The target is an ABM domain-containing protein: MTAVQFVLIIHDVADYDAWKAVFDDAASLRRDAGELSYQVLCDDTDPNRVVHFSQWRSLAEARNFFESERLVEIRAHAGVESPAFLYLNQRASGDLRRSPTSLGVGAGRKQCAVEPGG

The starting nanobody, numbered sequentially along its chain: EVQLVESGGGLVQAGGSLRLFCAASGFTFSDYAMSWLRQAPGKRREWVALISASGRTQYADSVKDRFTISRDNAKNTVSLQMNSLKPEDTAIYFCARVDWWVGITRGGGPGYWGQGTQVTVSS

Predicted structure:
């Protein structure tokens, strides 16, 4: 019995490539803290509205990683814009692709950038 | 506590150069990306340049090829060499530590900023 737990973070960044450089440099830090895998997504009309959607070993570990730094930020910069965080438990999942014999339309996604391995 | 102290600002003629410095303390400097932001009177704070912990650099289009960000991890400093200065570069310049879960937001981001150093470019 393994809980599947996710964090969703919505960033409004000044520049995607600048954000991505910082994000990539932190990959080992996130892995050691409990991040298992991630997707980086963008709004289709605003490539600087970036979503970091990640699976974590536990939400307790994810909170320890994100909220210790965030609490310092909140105290120092009250009223400053910050990312939106959602800590999520998976309640359901499904696959709606048709079988090959029914010839369905595959799912597609837009991406901000191609993700290298983390 | 995290402290960032900017210096090197001043008055300069258009076409001139300045070098800004930022002294950092209170955290493991080499673990963090560092950035410069600026705010002109009556305008939003804007991102200028970033240097990642691994040394990768990125620049806003308005300063690309004129400004160079660098860091010295032994001295806990980041600097901004500003060449070919224009009156539009007139602003208070802030040094910032970039928190890795946040990055740089459009408003300059949550994180730690210094008090700023004034750069004034006369025409």
């Amino acid at each position: 019995m393994t809980a599947v737990q996710f964090v969703l973070i919505i960033h409004d960044v000044a520049d995607y490539d600048a954000w991505k450089a910082v994000f990539d440099d932190a990959a080992s830090l996130r892995r050691d803290a409990g991040e298992l895998s991630y997707q980086v997504l963008c709004d289709d009309t605003d490539p600087n509205r970036v979503v970091h959607f990640s699976q974590w070993r536990s939400l307790a570990e994810a909170r320890n990683f994100f909220e210790s730094e965030r609490l310092v930020e909140i105290r120092a910069h009250a009223g400053v814009e910050s990312p939106a965080f959602l800590y999520l438990n998976q309640r359901a999942s499904g696959d709606l692709r048709r079988s090959p014999t029914s010839l369905g339309v595959g799912a597609g996604r837009k991406q901000c950038a191609v993700e290298p391995g983390g | 506590e995290v402290q960032l102290v900017e210096s090197g600002g001043g008055l300069v003629q258009a076409g001139g150069s300045l070098r800004l410095f930022c002294a950092a303390s209170g955290f493991t400097f080499s673990d963090y990306a560092m950035s410069w932001l600026r705010q002109a009177p009556g305008k939003r704070r804007e991102w200028v340049a970033l240097i990642s912990a691994s040394g990768r650099t990125q620049y806003a289009d308005s300063v690309k090829d004129r400004f160079t960000i660098s860091r010295d991890n032994a001295k806990n400093t980041v600097s901004l060499q500003m060449n070919s200065l224009k009156p539009e570069d007139t602003a208070i310049y802030f040094c910032a530590r970039v928190d890795w879960w946040v990055g740089i937001t459009r408003g300059g981001g949550p994180g730690y900023w210094g008090q700023g150093t004034q750069v004034t470019v006369s025409s």

All structures here are predicted, and every binding outcome is computed from them rather than measured.

## Step 1: glycine 111

When the binder's glycine 111 is mutated to threonine, predicted binding stays about the same. This CDR3 glycine has no steady contact, whereas threonine rests against target His77 and hydrogen-bonds to it through the backbone. Extra contacts need not mean a better design, and the starting sequence remains the parent.

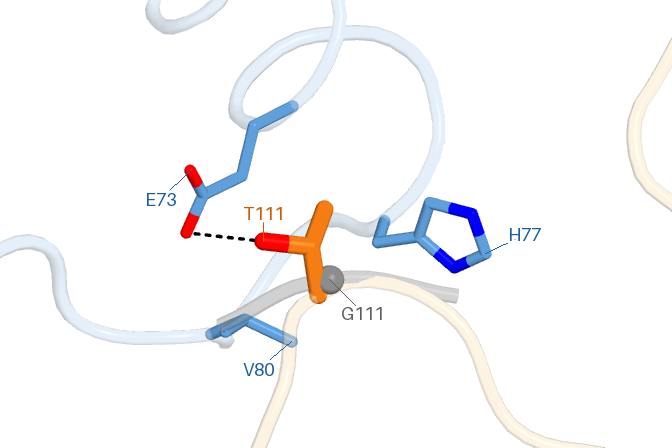
Glycine 111 (gray) to threonine (orange), with target Glu73, His77 and Val80 in blue. Here and below, any dashes link polar atoms that lie close in one sampled model; the discussion ignores those that don't recur across predictions.

## Step 2: glutamine 58

For glutamine 58 to valine in CDR2, the predicted outcome is a gain of affinity. Both side chains lie against target Asp17 and Ala18, so a compact, nonpolar group may simply fit this helical surface better. Binder Ser52 also gains contact with target Ala21, and binder Val102 with target Ile74. This variant becomes the parent.

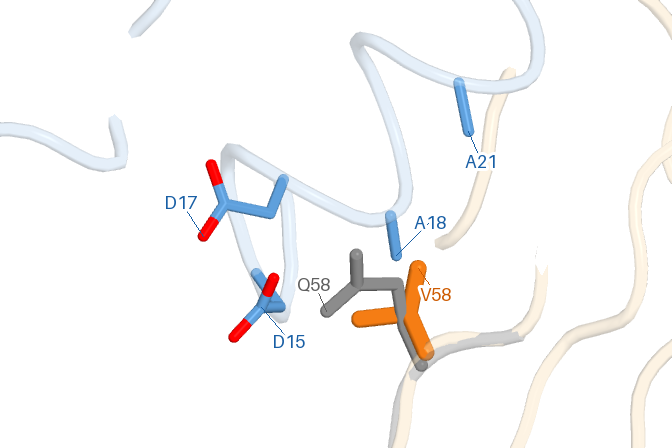
Glutamine 58 to valine, with target Asp15, Asp17, Ala18 and Ala21.

## Step 3: glycine 109

The glycine 109 to methionine variant is expected to bind about as tightly as the parent. Either residue at this CDR3 position only grazes target Ala78, so the long side chain seems to find little to bury itself against. Glycine stays.

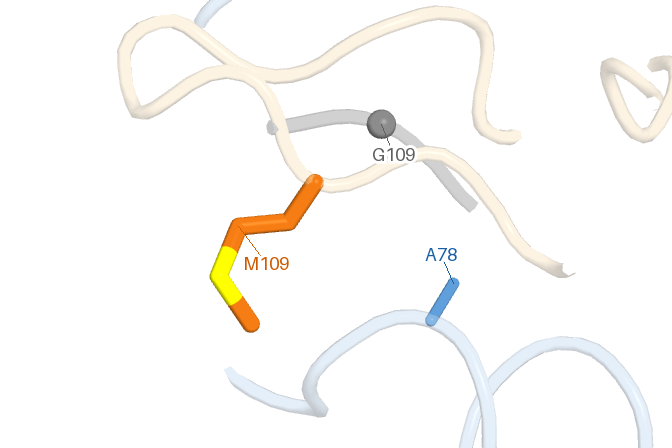
Glycine 109 to methionine, with target Ala78.

## Step 4: leucine 50 and valine 102

Modelling estimates that leucine 50 to arginine, together with valine 102 to tyrosine, greatly diminishes binding. In the parent, CDR2 Leu50 meets target Ala18 and Val22, while CDR3 Val102 meets target Ile74 and Pro83. The variant cannot be placed reliably on the target and is dropped. Added charge or bulk could disrupt these nonpolar contacts, but neither mutation is tested alone.

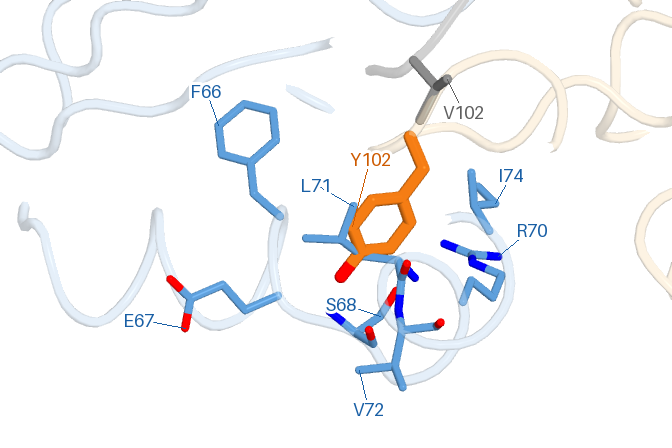
Valine 102 to tyrosine, with the variant laid onto the parent's pose, beside target residues including Phe66, Leu71 and Ile74.

## Step 5: proline 110

When proline 110 is mutated to glycine, binding is predicted to strengthen. Proline only brushes target Ile74 and Ala78, and glycine only Ala78, so direct contacts explain little. A more flexible backbone may let CDR3 settle better, as binder Tyr112 now rests against target His77. The mutation is carried forward.

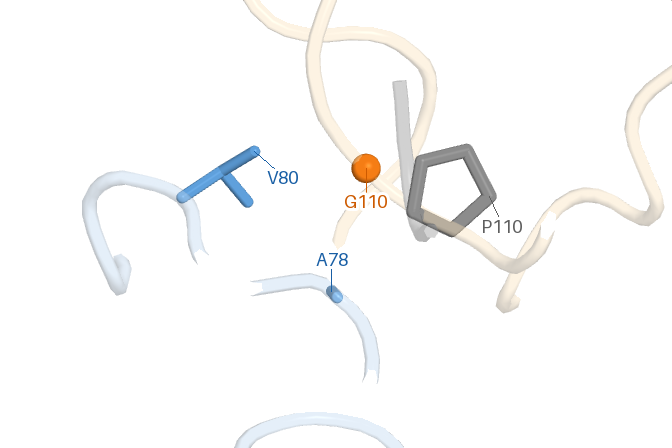
Proline 110 to glycine, with target Ala78 and Val80.

## Step 6: aspartate 99 and glycine 111

For aspartate 99 to glycine with glycine 111 to threonine, both in CDR3, the prediction is a loss of affinity. Position 99 gives up its packing against target Ile74, and both new residues make only glancing contacts. Binder Trp100 loses target Ala26 and Arg30, although its neighbour Trp101 gains contacts. Thr111 alone makes little difference in an earlier parent, so Gly99 is the likelier cause. Neither is kept.

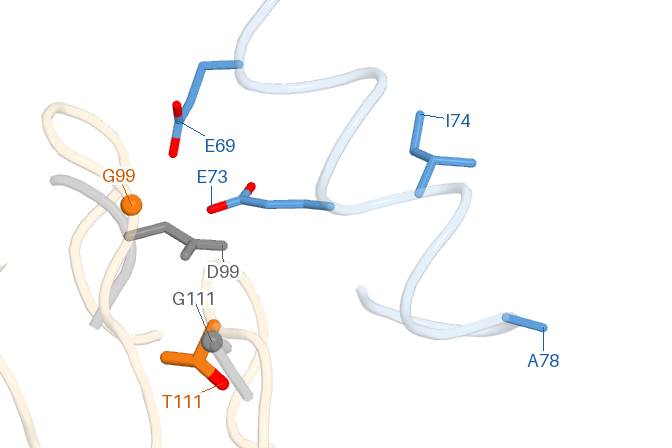
Aspartate 99 to glycine and glycine 111 to threonine, with target Glu69, Glu73, Ile74 and Ala78.

## Step 7: serine 52

The serine 52 to valine variant is predicted to bind less tightly than the parent. This CDR2 serine touches target Ala21 and hydrogen-bonds to target Asp25. Valine lies against both, plus target Val22, but has no hydroxyl to offer the carboxylate. The lost bond probably outweighs the added packing, and serine stays.

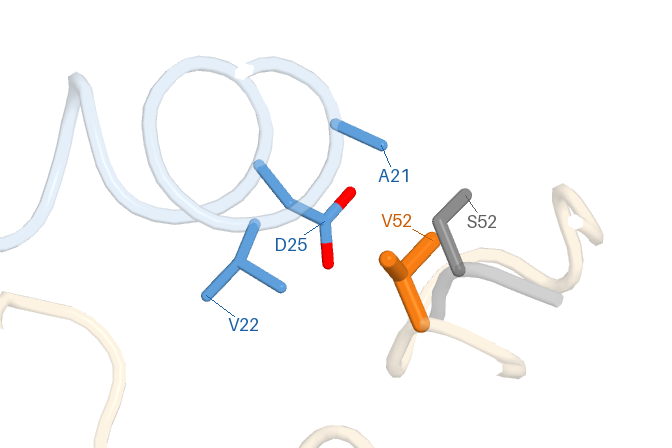
Serine 52 to valine, with target Ala21, Val22 and Asp25.

## Step 8: isoleucine 104

Modelling indicates that isoleucine 104 to leucine diminishes binding. The backbone hydrogen bond between this CDR3 residue and target Ala14 survives, but packing against Ala14 disappears. The two side chains are isomers, which suggests that shape matters here as well as hydrophobicity. The parent keeps isoleucine.

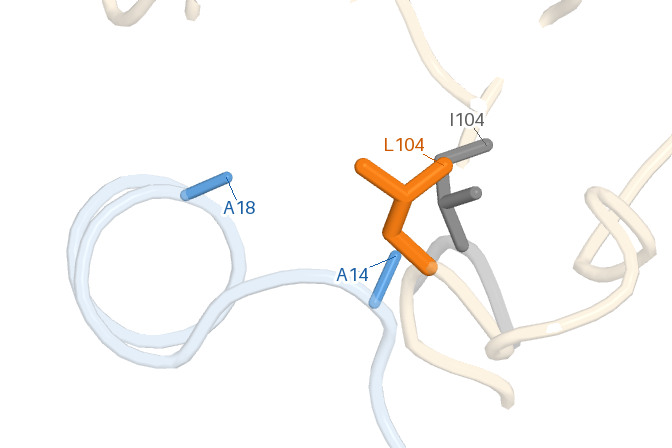
Isoleucine 104 to leucine, with target Ala14 and Ala18.

## Step 9: arginine 106

When arginine 106 is mutated to leucine, binding is expected to weaken sharply. This CDR3 arginine forms salt bridges with Asp12 and Asp46 in the target's loops, plus a backbone hydrogen bond with Asp12. Leucine loses them all and merely skims target Glu81, while binder Arg97 ends up near the like-charged target Arg70. The binder appears to shift without its charged anchor, and the mutation is rejected.

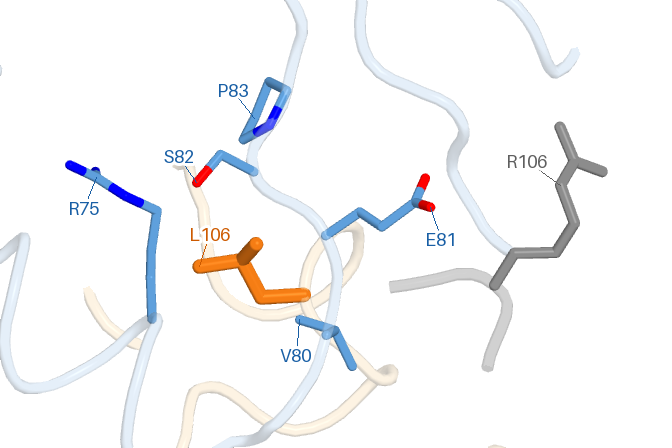
Arginine 106 to leucine, with the parent laid onto the new pose, beside target residues including Arg75, Glu81 and Pro83.

## Step 10: tyrosine 32

For tyrosine 32 to arginine in CDR1, predicted affinity is essentially unchanged. A faint contact with target Arg70 gives way to a salt bridge with target Glu69. However, binder Ala33 loses target Val22, and binder Trp100 loses target Arg30 and Phe65, which may cancel the benefit. Tyrosine stays.

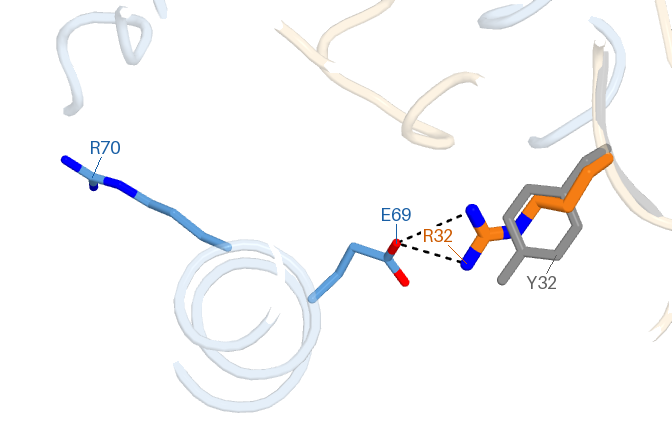
Tyrosine 32 to arginine, with target Glu69 and Arg70.

## Step 11: alanine 33

The alanine 33 to aspartate variant is predicted to bind far less tightly than the parent. The small CDR1 alanine sits against target Val22, and with aspartate no dependable binding arrangement emerges. A likely reason is the cost of stripping water from a carboxylate beside a nonpolar side chain. The mutation is discarded.

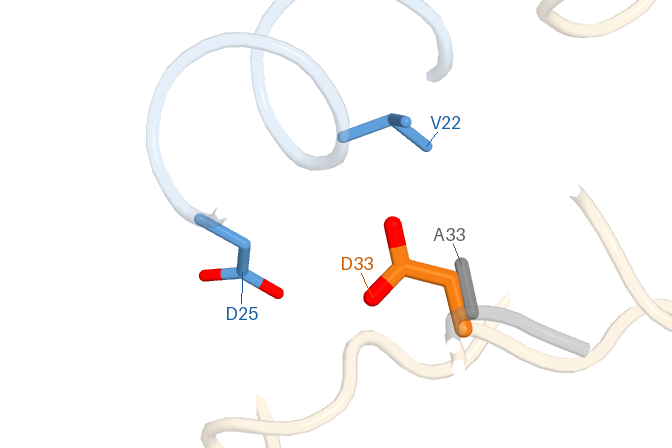
Alanine 33 to aspartate, with target Val22 and Asp25.

## Step 12: isoleucine 104 again

Modelling estimates that isoleucine 104 to glutamine reduces binding. Like leucine, glutamine keeps the backbone hydrogen bond to target Ala14 but loses the packing. Binder Ala33 and Trp100 also lose target Val22 and Arg30, respectively. Isoleucine again seems the better fit and is retained.

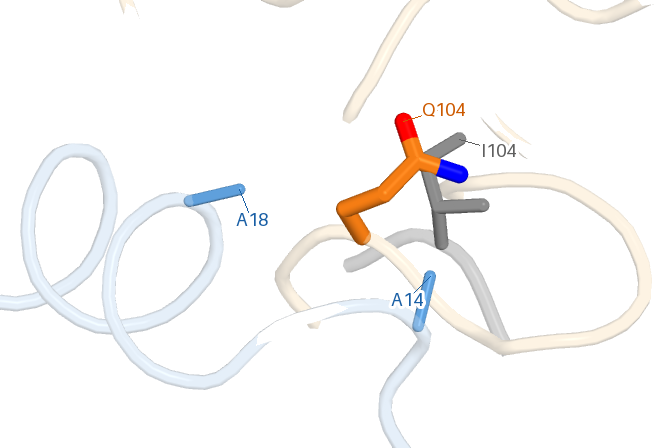
Isoleucine 104 to glutamine, with target Ala14 and Ala18.

## Step 13: valine 98 and aspartate 99

When valine 98 to aspartate and aspartate 99 to proline are applied together, binding is predicted to weaken. These CDR3 positions keep their contacts, 98 lightly with target Val22 and 99 with target Ile74, but binder Ala33, Ser52 and Trp100 each lose some packing. Either charge near Val22 or a stiffer backbone could be responsible. The parent is unchanged.

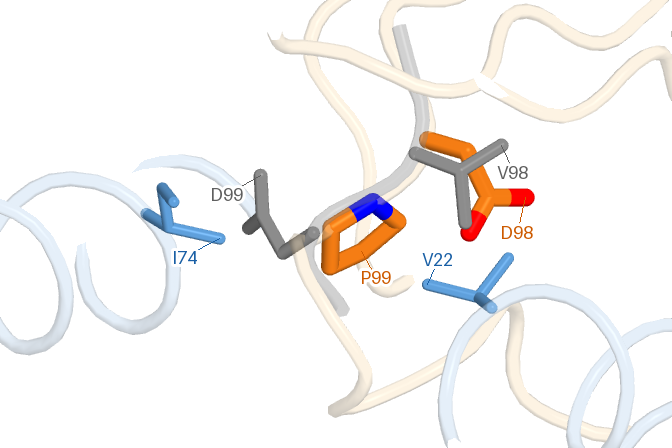
Valine 98 to aspartate and aspartate 99 to proline, with target Val22 and Ile74.

## Step 14: arginine 56 and tryptophan 101

For arginine 56 to lysine with tryptophan 101 to leucine, the predicted outcome is higher affinity. In CDR2, lysine still touches target Ala21 but lacks arginine's hydrogen bond to it and the salt bridges to target Asp24 and Asp25. In CDR3, leucine keeps target Leu71, Arg75 and Phe85 and adds Phe66, giving up Pro83 and a backbone hydrogen bond to His11. Leucine may suit this largely hydrophobic patch better, though the two effects cannot be separated. Both mutations enter the parent.

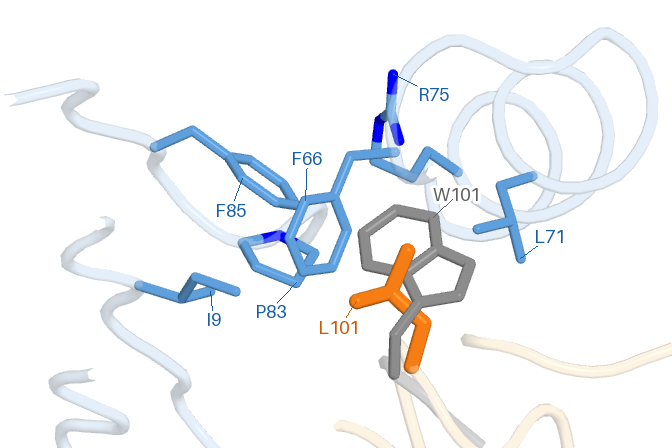
Tryptophan 101 to leucine, with target Ile9, Phe66, Leu71, Arg75, Pro83 and Phe85.

## Step 15: isoleucine 104 and glycine 109

The variant combining isoleucine 104 to leucine and glycine 109 to asparagine is expected to bind less tightly than the parent. In CDR3, Asn109 reaches target Val80, but Leu104 again lacks the packing against target Ala14, and binder Val102 loses target Pro83. Step 8 suggests that leucine alone could explain the decline. Neither mutation is kept.

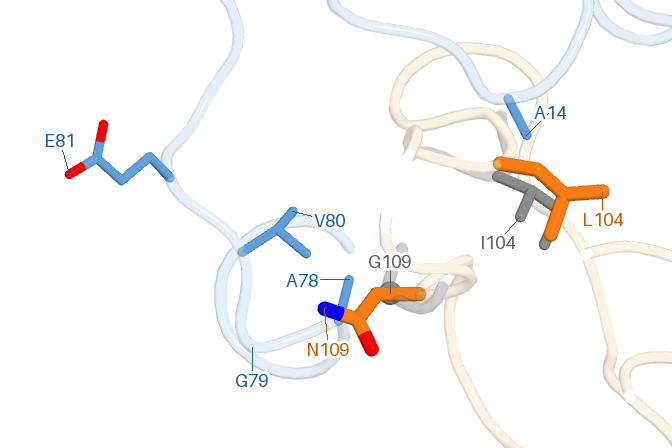
Isoleucine 104 to leucine and glycine 109 to asparagine, with target residues including Ala14, Val80 and Glu81.

## Step 16: tyrosine 112

Modelling indicates that tyrosine 112 to leucine leaves binding about the same. At the end of CDR3, leucine still leans on target His77 but loses the hydrogen bond to it. That bond may matter little, or a new salt bridge from binder Asp99 to target Arg70 may compensate. Tyrosine stays.

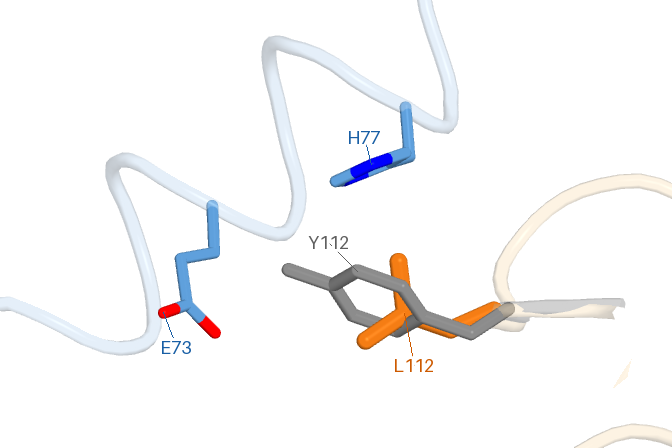
Tyrosine 112 to leucine, with target Glu73 and His77.

## What the predictions favor

The best design comes from step 14 and carries glutamine 58 to valine, proline 110 to glycine, arginine 56 to lysine and tryptophan 101 to leucine. Its predicted binding is far better than the starting nanobody's, and its interface is modelled with confidence.

Final sequence: EVQLVESGGGLVQAGGSLRLFCAASGFTFSDYAMSWLRQAPGKRREWVALISASGKTVYADSVKDRFTISRDNAKNTVSLQMNSLKPEDTAIYFCARVDWLVGITRGGGGGYWGQGTQVTVSS

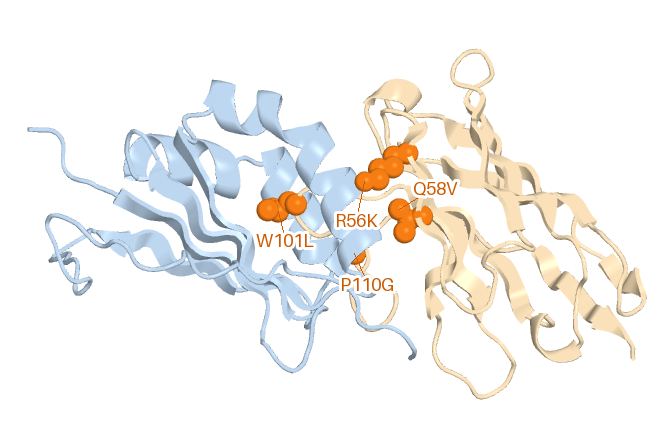
The final complex, with the target pale blue, the binder pale orange and side chains that differ from the start as orange spheres.

The predictions favor a binder that covers the target's helices with well-fitted nonpolar side chains. Binder Trp47, Leu50, Val58 and Val98 line the target stretch from Ala14 to Val22. Binder Trp100, Leu101 and Val102 cover a patch that includes target Leu29, Phe65, Phe66, Leu71, Pro83 and Phe85, with Leu101 supported only in combination with Lys56. Isoleucine is preferred at binder position 104, and glycine over proline at 110.

Around this packing, the target's aspartates call for polar partners: a positive arginine at binder position 106 for Asp12 and Asp46, and a small hydrogen-bond donor at 52, alongside binder Ser54, for Asp25. The predictions show little reward for extra contacts at binder positions 32 and 111. They disfavor replacing Arg106 or Ser52 with nonpolar residues, and placing charge beside target Val22, most clearly at binder position 33.